A protein surface that mixes hydrophobic side chains with acidic ones poses a double problem: a binder must cover the nonpolar patches while supplying partners for the polar groups from which it strips water. The site considered here, formed largely by strands and loops of an archaeal DUF2226 domain-containing protein, was such a surface.

Target sequence: MNLPSGNIVKQGLALKENDLKKTVQGLMEERFSGYLVLAIEGFDGFEEATLLFKKGFGVACVYEYLKFDITVISDLALAHCFNAAGASYGIIDIIQLSDLQVDMSIAFDEKIKLSTAFDKRGLDRFSVGKFDDSFAQKTLEEAVSSKQQHEFSKKDLFKKFGLGEMK

The starting binder was an antibody Fv: VH: EVQLVESGGGLVQPGGSLRLSCATSGYSFKRLTLHWMRQAPGKGLEWVAGIHVDDGSTSYADSVKGRFTISVDKSKNTLYLQMNSLRAEDTAVYYCARGYVLGRATGLIILPVWGQGTLVTVSS VL: DIQMTQSPSSLSASVGDRVTITCRASQDISNLLNWYQQKPGKAPKLLIYYASTLRSGVPSRFSGSGSGTDYTLTISSLQPEDFATYYCQQSRSNVLTFGAGTKVEIK

Modelled complex:
């Protein structure tokens, strides 16, 4: 996903000191337009969530497994994002964009758009617990089965996760 | 596990050239940066050069600009450092490292995976 | 280039001691600073990134703090495996730079 530079509002907020749900709720209340980035050290490598806002509504989400070059998008990425909020250590960046910049970002990659605008009711449905490795494990299993990226070999996944050959 | 293996070190005369290689494996090139560091005997770490694998952009320490060239061959999963016009002060153990760029606005480069190093000696 | 001034250059300490290492940048680096540990004959290991975030698997006795130009690595209760050389590294510019290192030796 290509995002404009924007105006940095917050940079490097420690996840341990800055609850993600509360941070997102604040952005909703401010009618914020721009994006939030959460970077964590996850199950096996670094993971990064990006949540895009327009006028206080979440409108798009991407979740990246950087070691494996796997991208989860849209509504499923939102679930991965709030699982990541339970990580022990991480950083949050908040970057302001104009409404037009948000619209253009989605226009370049429409598949990342959430099926419905993510509002406070949607936010209230997420519970942030302890970081759950199964999100990463299932994603990696599905990626091996689909042969999506091919760069991370089946051998590496087999060694790391004990996955057998996929048929 | 990720494994980085440097090779190509050795003894070379001042003014000579040498090419270091670093085998990289098991990783995508997305958000990947690759780097060379060096450490002279009994001295501290010095960053030498880096490359963003996605777009090929490079950066160099002032001490090596114009003499060293960093490059990557994606088809061979190999990082190179071409060292020309070598000097005695280039004598060091050279490490390759795999880096990541964290945060789209922040752009923090971290170096979590290092090779074990290869020795370059520049001596008459 | 951004200069990184690290102090002390060396220190002697006993197991159980609290150890503090400082790193000062020649300009504001906005917490774009990492800490590494290096043992003799080994490659460096990343301990802390973004000034204060522990890498997974790093013991909680390690902590990082600071902002702007001044940063600190603290080992709350030194262990035998912590005798090593420690380096800070800035990532504010495209040209990365390391501090000169702090050697932590057994007293």
């Amino acid at each position: 996903m290509n995002l404009p530079s924007g105006n940095i509002v917050k940079q490097g907020l420690a996840l341990k000191e800055n609850d993600l749900k509360k941070t997102v709720q604040g952005l909703m209340e401010e009618r914020f337009s721009g994006y939030l980035v959460l970077a964590i050290e996850g199950f096996d490598g670094f993971e990064e969530a990006t949540l895009l806002f327009k006028k206080g509504f979440g409108v798009a989400c991407v979740y990246e497994y950087l070691k494996f070059d796997i991208t989860v998008i849209s509504d499923l990425a939102l679930a991965h994002c709030f699982n990541a909020a339970g990580a022990s250590y991480g950083i949050i960046d908040i970057i302001q964009l104009s409404d037009l910049q948000v619209d253009m970002s989605i226009a370049f990659d429409e598949k990342i758009k959430l099926s419905t605008a993510f509002d406070k009711r949607g936010l209230d449905r997420f519970s942030v617990g302890k970081f759950d490795d199964s999100f990463a494990q299932k994603t990696l299993e599905e990626a091996v089965s689909s042969k999506q990226q091919h760069e991370f070999s089946k051998k590496d996944l087999f060694k790391k996760f004990g996955l057998g050959e996929m048929k | 596990e990720v494994q980085l293996v440097e090779s190509g070190g050795g003894l070379v005369q001042p003014g000579g050239s040498l090419r270091l290689s670093c085998a990289t494996s098991g990783y995508s090139f997305k958000r990947l940066t690759l780097h060379w560091m060096r450490q002279a005997p009994g001295k501290g770490l010095e960053w030498v050069a880096g490359i963003h694998v996605d777009d090929g952009s490079t950066s160099y320490a002032d001490s090596v600009k114009g003499r060293f060239t960093i490059s990557v061959d994606k088809s061979k999963n190999t990082l190179y450092l071409q060292m020309n016009s070598l000097r005695a002060e280039d004598t060091a153990v050279y490490y390759c490292a795999r880096g990541y760029v964290l945060g789209r606005a922040t752009g923090l480069i971290i170096l979590p995976v290092w090779g074990q190093g290869t020795l370059v000696t520049v001596s008459s | 280039d951004i200069q990184m001034t690290q102090s002390p250059s060396s220190l002697s300490a006993s197991v159980g001691d609290r150890v503090t290492i400082t790193c000062r940048a020649s300009q504001d680096i906005s917490n774009l600073l990492n800490w590494y540990q290096q043992k003799p004959g080994k490659a460096p290991k990343l301990l802390i990134y973004y000034a204060s975030t522990l890498r997974s698997g790093v013991p909680s006795r390690f902590s990082g703090s600071g902002s702007g130009t001044d940063y600190t690595l603290t080992i709350s209760s030194l262990q035998p495996e912590d005798f090593a050389t420690y380096y800070c590294q800035q990532s504010r510019s495209n040209v990365l730079t390391f501090g000169a290192g702090t050697k932590v030796e057994i007293k």

Residues are numbered sequentially along each chain, not by an antibody convention. All structures and binding changes were predicted by computation, and none was observed experimentally.

The first step combined heavy-chain Phe29Ser/Leu102Phe, following which predicted binding was enhanced. In CDR-H3, Leu102 had rested on target Phe46, whereas the larger phenylalanine also reached target Ala39, Ile40 and Ile91. In CDR-H1, Phe29 had made no steady contact, and serine only grazed target Leu66. Heavy-chain Arg104 gained hydrogen bonds to target Tyr35 and Asp93, while heavy-chain Lys30 lost its hold on target Asp69 and Thr71. Neither mutation could be credited alone, and both entered the working design.

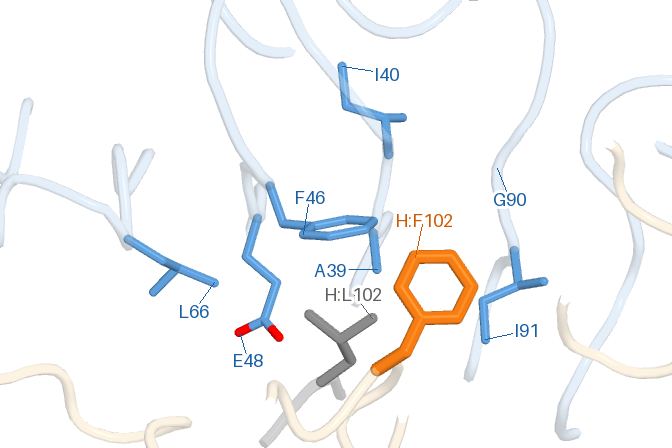
Heavy-chain Leu102Phe is shown with the old side chain in gray, the new one in orange and target residues, including Ala39, Ile40, Phe46 and Ile91, in blue. Dashes in these pictures mark polar contacts in a single prediction; the discussion ignores those that don't recur across predictions.

The heavy-chain Arg104Leu form was predicted to perform far worse than the working design. Arginine had lain against target Tyr35 and Val37 and formed hydrogen bonds to Tyr35, to the Leu3 backbone and, through its own backbone, to Asp93. Leucine kept only the Val37 contact, suggesting that this part of the target called for a polar tip as well as a hydrocarbon stem.

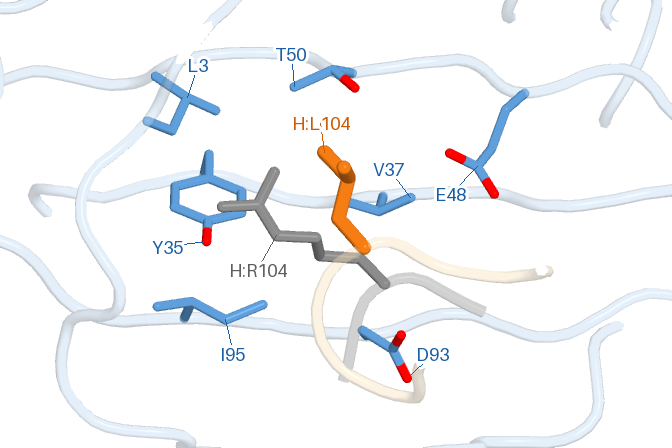
Heavy-chain Arg104Leu is shown with target Leu3, Tyr35, Val37 and Asp93.

If heavy-chain Tyr27Phe/Pro112Ala were made, the model indicated, binding would probably be little affected. Position 27 exchanged packing against target Phe68 for a glancing contact with Asp69, and alanine lost the proline's contact with target Phe46. New hydrogen bonds from heavy-chain Ser28 and Ser29 to target Asp69 and Glu64 may have compensated. The pair was not retained.

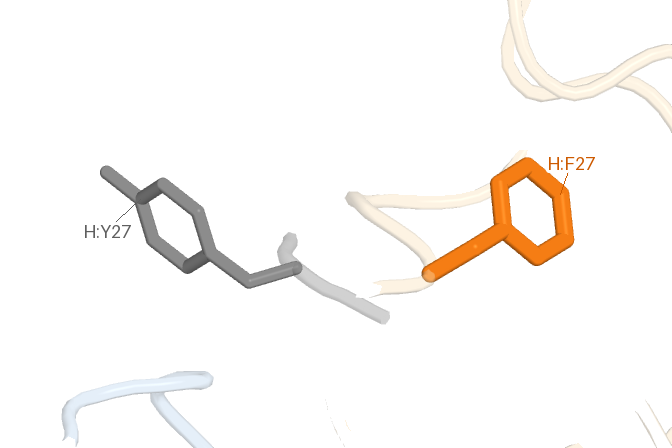
Heavy-chain Tyr27Phe is shown with the old binder laid onto the new pose and no target residue near enough to draw.

Following heavy-chain Lys30Ser, computed binding was enhanced. Lysine had formed a salt bridge with target Glu64, whereas serine merely brushed Met1, Asn2 and Glu64. Nearby, however, heavy-chain Tyr27 and Ser28 gained hydrogen bonds to target Asp69, although heavy-chain Thr106 lost its backbone bond to target Asp93. The smaller residue may have let CDR-H1 settle more favorably, and a salt bridge does not always repay the cost of desolvating its charges. Ser30 joined the working design.

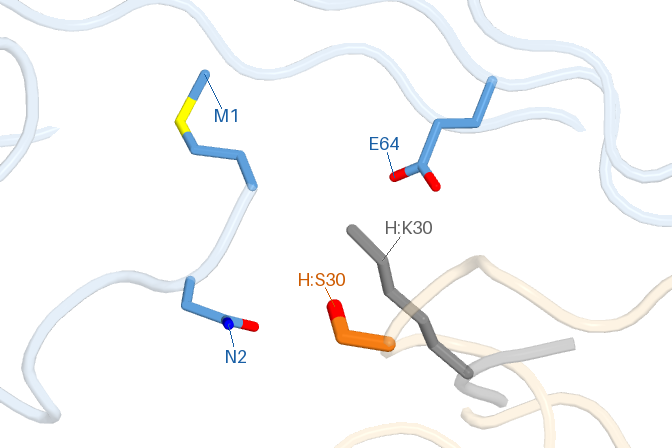
Heavy-chain Lys30Ser is shown with target Met1, Asn2 and Glu64.

In the next step, the light-chain Thr53Met/Ser56Leu form was predicted to outperform the working design. Methionine preserved threonine's contact with target Tyr89 and extended to Ile91. Leucine kept serine's packing and backbone hydrogen bond with target Glu41 and added Phe43. Elsewhere, light-chain Tyr50 engaged target Gly12 and heavy-chain Thr106 recovered its backbone bond, while some of the new bonds to target Asp69 disappeared. Broader hydrophobic coverage by CDR-L2 plausibly explained the gain, though the separate contributions were unknown. Both mutations were carried forward.

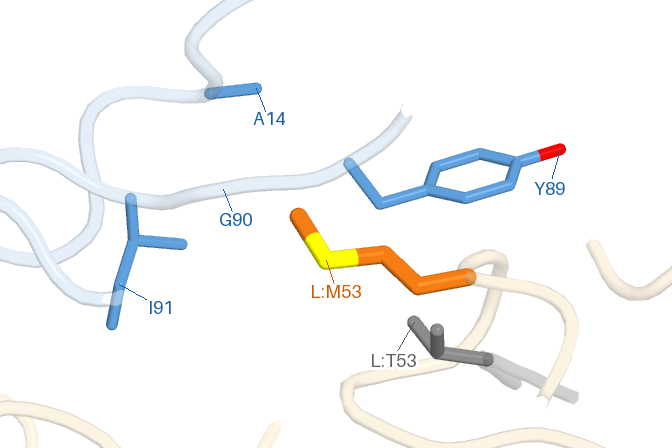
Light-chain Thr53Met is shown with target Ala14, Tyr89, Gly90 and Ile91.

Were light-chain Leu54Tyr introduced, binding was expected to be compromised. Leucine and tyrosine both lay against target Tyr89, so the contacts did not explain the loss. Leucine stayed.

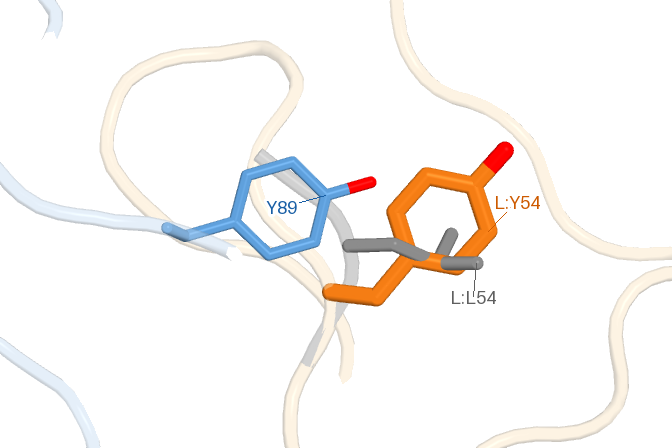
Light-chain Leu54Tyr is shown beside target Tyr89.

Following heavy-chain Phe102His, modelled binding was greatly reduced. Histidine touched the same target residues as phenylalanine, namely Ala39, Ile40, Phe46 and Ile91, although light-chain Tyr49 lost a hydrogen bond to target Glu41. The likely cost was burial of a polar imidazole among nonpolar side chains, since similar contacts need not mean similar energies. The mutation was discarded.

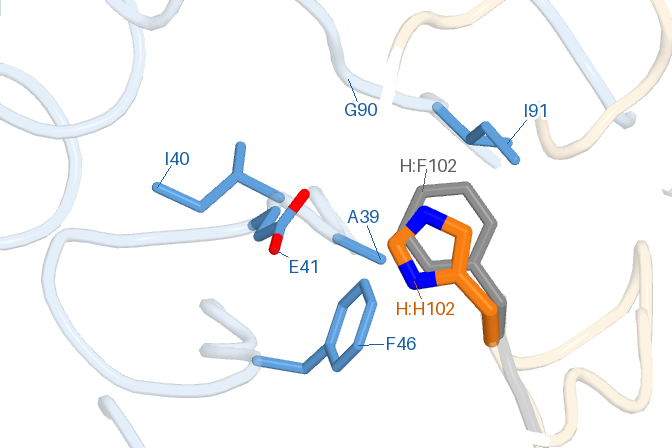
Heavy-chain Phe102His is shown with target Ala39, Ile40, Glu41, Phe46 and Ile91.

The heavy-chain Arg104Ile/Thr106Tyr form performed far worse than the working design in the prediction. Isoleucine held on to target Val37 and Asp93 but lacked arginine's bonds to Leu3 and Tyr35. Threonine had fitted against target Gly12 and Ile91, hydrogen bonding to the Gly12 backbone and to Asp93, whereas the bulkier tyrosine contacted only Gln11. Light-chain Tyr50 also lost its bond to target Gly12. Either mutation could have damaged this polar network, and neither was kept.

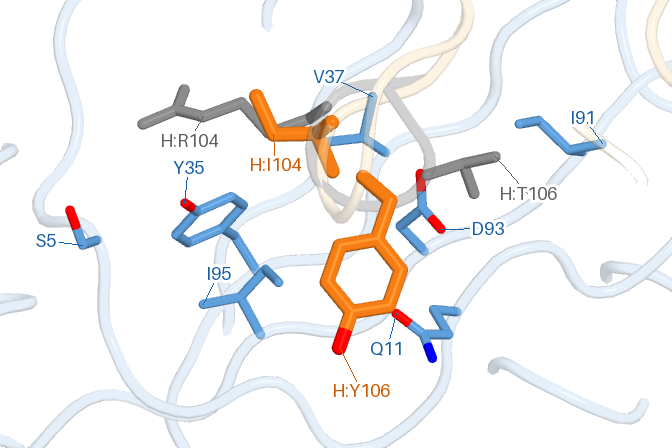
Heavy-chain Arg104Ile/Thr106Tyr is shown with target Gln11, Tyr35, Val37, Ile91 and Asp93.

If heavy-chain Ser28Phe/Ala105Arg were made, predicted binding would remain about the same. Position 28 lost its faint contact with target Asp69. Arginine retained alanine's contacts with target Ile8, Asp93 and Ile95 and added hydrogen bonds to Tyr35 and the Ser5 backbone. The cost of immobilizing a long charged side chain, or the change at position 28, may have offset these additions. The working design was left unchanged.

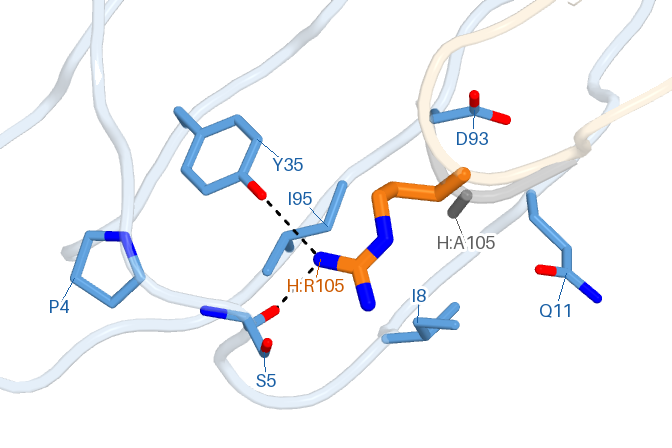
Heavy-chain Ala105Arg is shown with target Ser5, Ile8, Tyr35, Asp93 and Ile95.

Following heavy-chain Arg104Val/light-chain Tyr50Gln, computed binding was reduced. Valine kept the contact with target Val37 and the backbone bond to Asp93 but lost Leu3 and Tyr35. Glutamine gave up tyrosine's contacts with target Gly12 and Ile91 for a hydrogen bond to Tyr89. The binder also shifted, gaining CDR-H1 hydrogen bonds and losing CDR-L2 packing, so the decline could not be assigned to one mutation. Both were dropped.

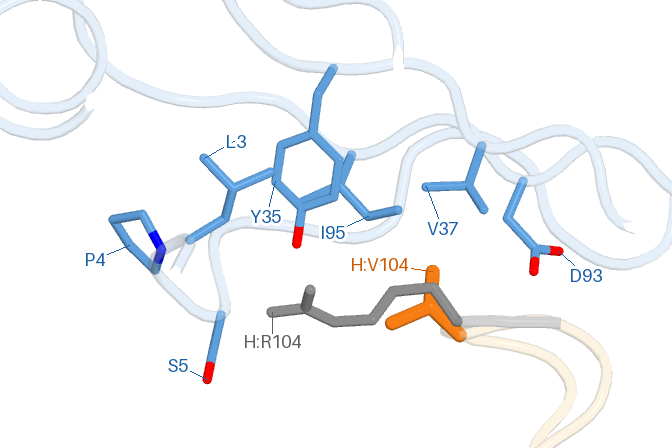
Heavy-chain Arg104Val is shown with target Leu3, Tyr35, Val37 and Asp93.

The heavy-chain Gly103Asn form was predicted to fare far worse than the working design. Glycine had made only light contact with target Ala39, Glu48, Ile91 and Asp93. Asparagine formed a hydrogen bond to Asp93, but the binder moved: heavy-chain Phe102 lost target Ile91, and heavy-chain Arg104 lost its bonds to target Leu3 and Asp93. The loop probably depended on glycine's small size or backbone freedom, and glycine was retained.

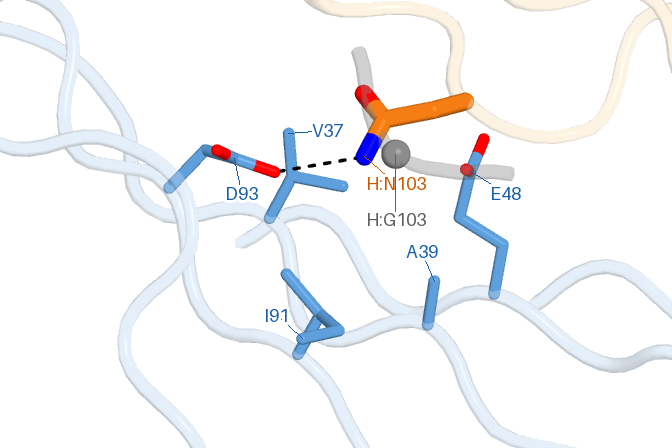
Heavy-chain Gly103Asn is shown with target Ala39, Glu48, Ile91 and Asp93.

With the heavy-chain reversion Phe102Leu, binding was expected to be essentially untouched. Of phenylalanine's partners, leucine kept only target Phe46, but other contacts adjusted, including a new backbone bond from heavy-chain Gly103 to target Glu48. Taken with the histidine result, this suggested that nonpolar character mattered more here than the extent of contact. It also cautioned against attributing the first step's gain to phenylalanine alone. Phe102 remained in the working design.

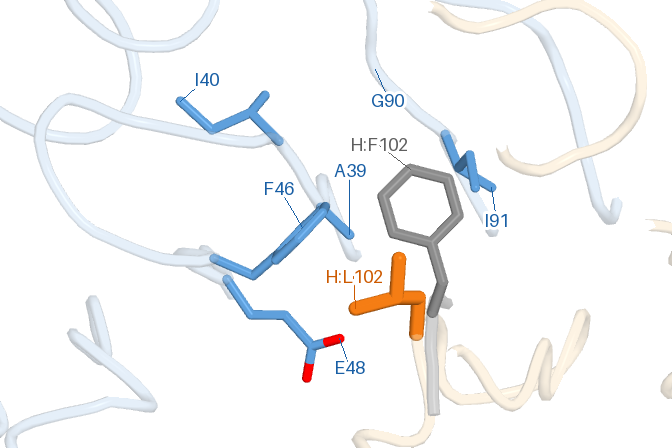
Heavy-chain Phe102Leu is shown with target Ala39, Ile40, Phe46, Glu48 and Ile91.

Following light-chain Tyr50Val/Arg55Asn, predicted binding was sharply reduced. Tyrosine had covered target Gly12 and Ile91 and bonded to the Gly12 backbone, while arginine had only skimmed target Glu41. The mutant could not be placed reliably on the target, so its contacts were unknown. Loss of the tyrosine was a plausible but unproven cause, and the pair was rejected.

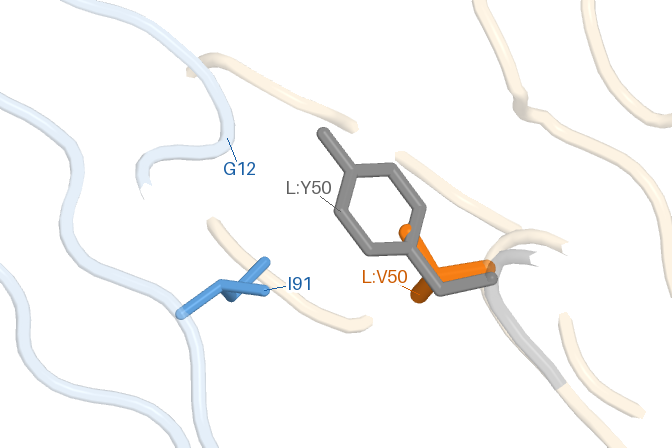
Light-chain Tyr50Val is shown with target Gly12 and Ile91.

The light-chain Met53Ile form was computed to perform far worse than the working design. Isoleucine, like the original threonine, contacted target Tyr89 without matching methionine's reach to Ile91. Light-chain Tyr50 also lost its bond to target Gly12, and light-chain Leu54 its contact with target Tyr89. A long, flexible side chain apparently fitted better than a β-branched one, and methionine stayed.

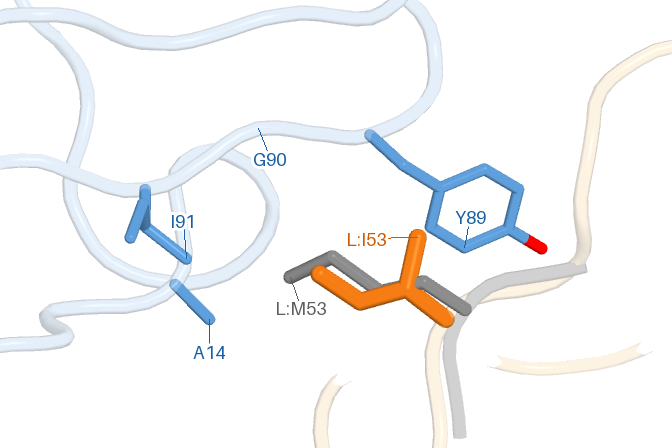
Light-chain Met53Ile is shown with target Ala14, Tyr89, Gly90 and Ile91.

The best design overall thus carried heavy-chain Phe29Ser/Lys30Ser/Leu102Phe and light-chain Thr53Met/Ser56Leu. It was predicted to bind far better than the starting Fv, and its interface was modelled with confidence.

Final sequence: VH: EVQLVESGGGLVQPGGSLRLSCATSGYSSSRLTLHWMRQAPGKGLEWVAGIHVDDGSTSYADSVKGRFTISVDKSKNTLYLQMNSLRAEDTAVYYCARGYVFGRATGLIILPVWGQGTLVTVSS VL: DIQMTQSPSSLSASVGDRVTITCRASQDISNLLNWYQQKPGKAPKLLIYYASMLRLGVPSRFSGSGSGTDYTLTISSLQPEDFATYYCQQSRSNVLTFGAGTKVEIK

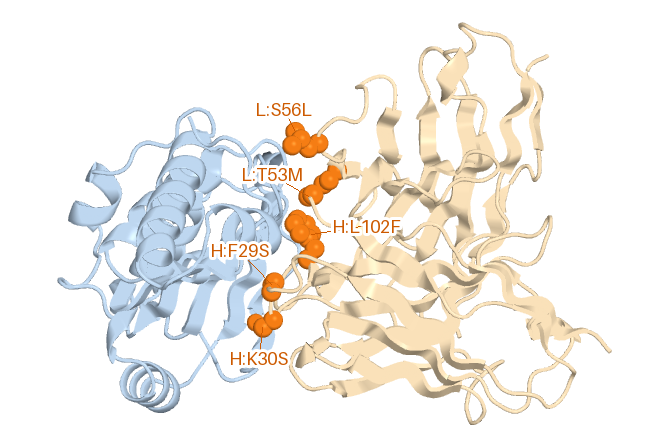
The whole final complex is shown with the target in pale blue, the binder in pale orange and the side chains that differ from the start as orange spheres.

Against this target, the predictions favored an interface carried by CDR-H3 and CDR-L2. In the heavy chain, they favored phenylalanine or leucine at 102 against target Phe46, glycine at 103, and arginine at 104 to reach target Leu3 and Tyr35. Threonine at 106 bonded to target Gly12 and Asp93, although its contribution was never isolated. In CDR-H1, serine was preferred to lysine at 30, while Arg31, which was never varied, paired with target Glu48 and Glu64.

In the light chain, the favored residues were methionine at 53, spanning target Tyr89 and Ile91, and leucine at 54. Tyrosine at 50, over target Gly12, and leucine at 56, against target Phe43, were supported only by paired mutations. The predictions argued against histidine at heavy-chain 102, added bulk at 103 and aliphatic replacements at 104, and against β-branching at light-chain 53 or tyrosine at 54. Added contacts alone were no assurance of better predicted binding, especially when they displaced those already in place.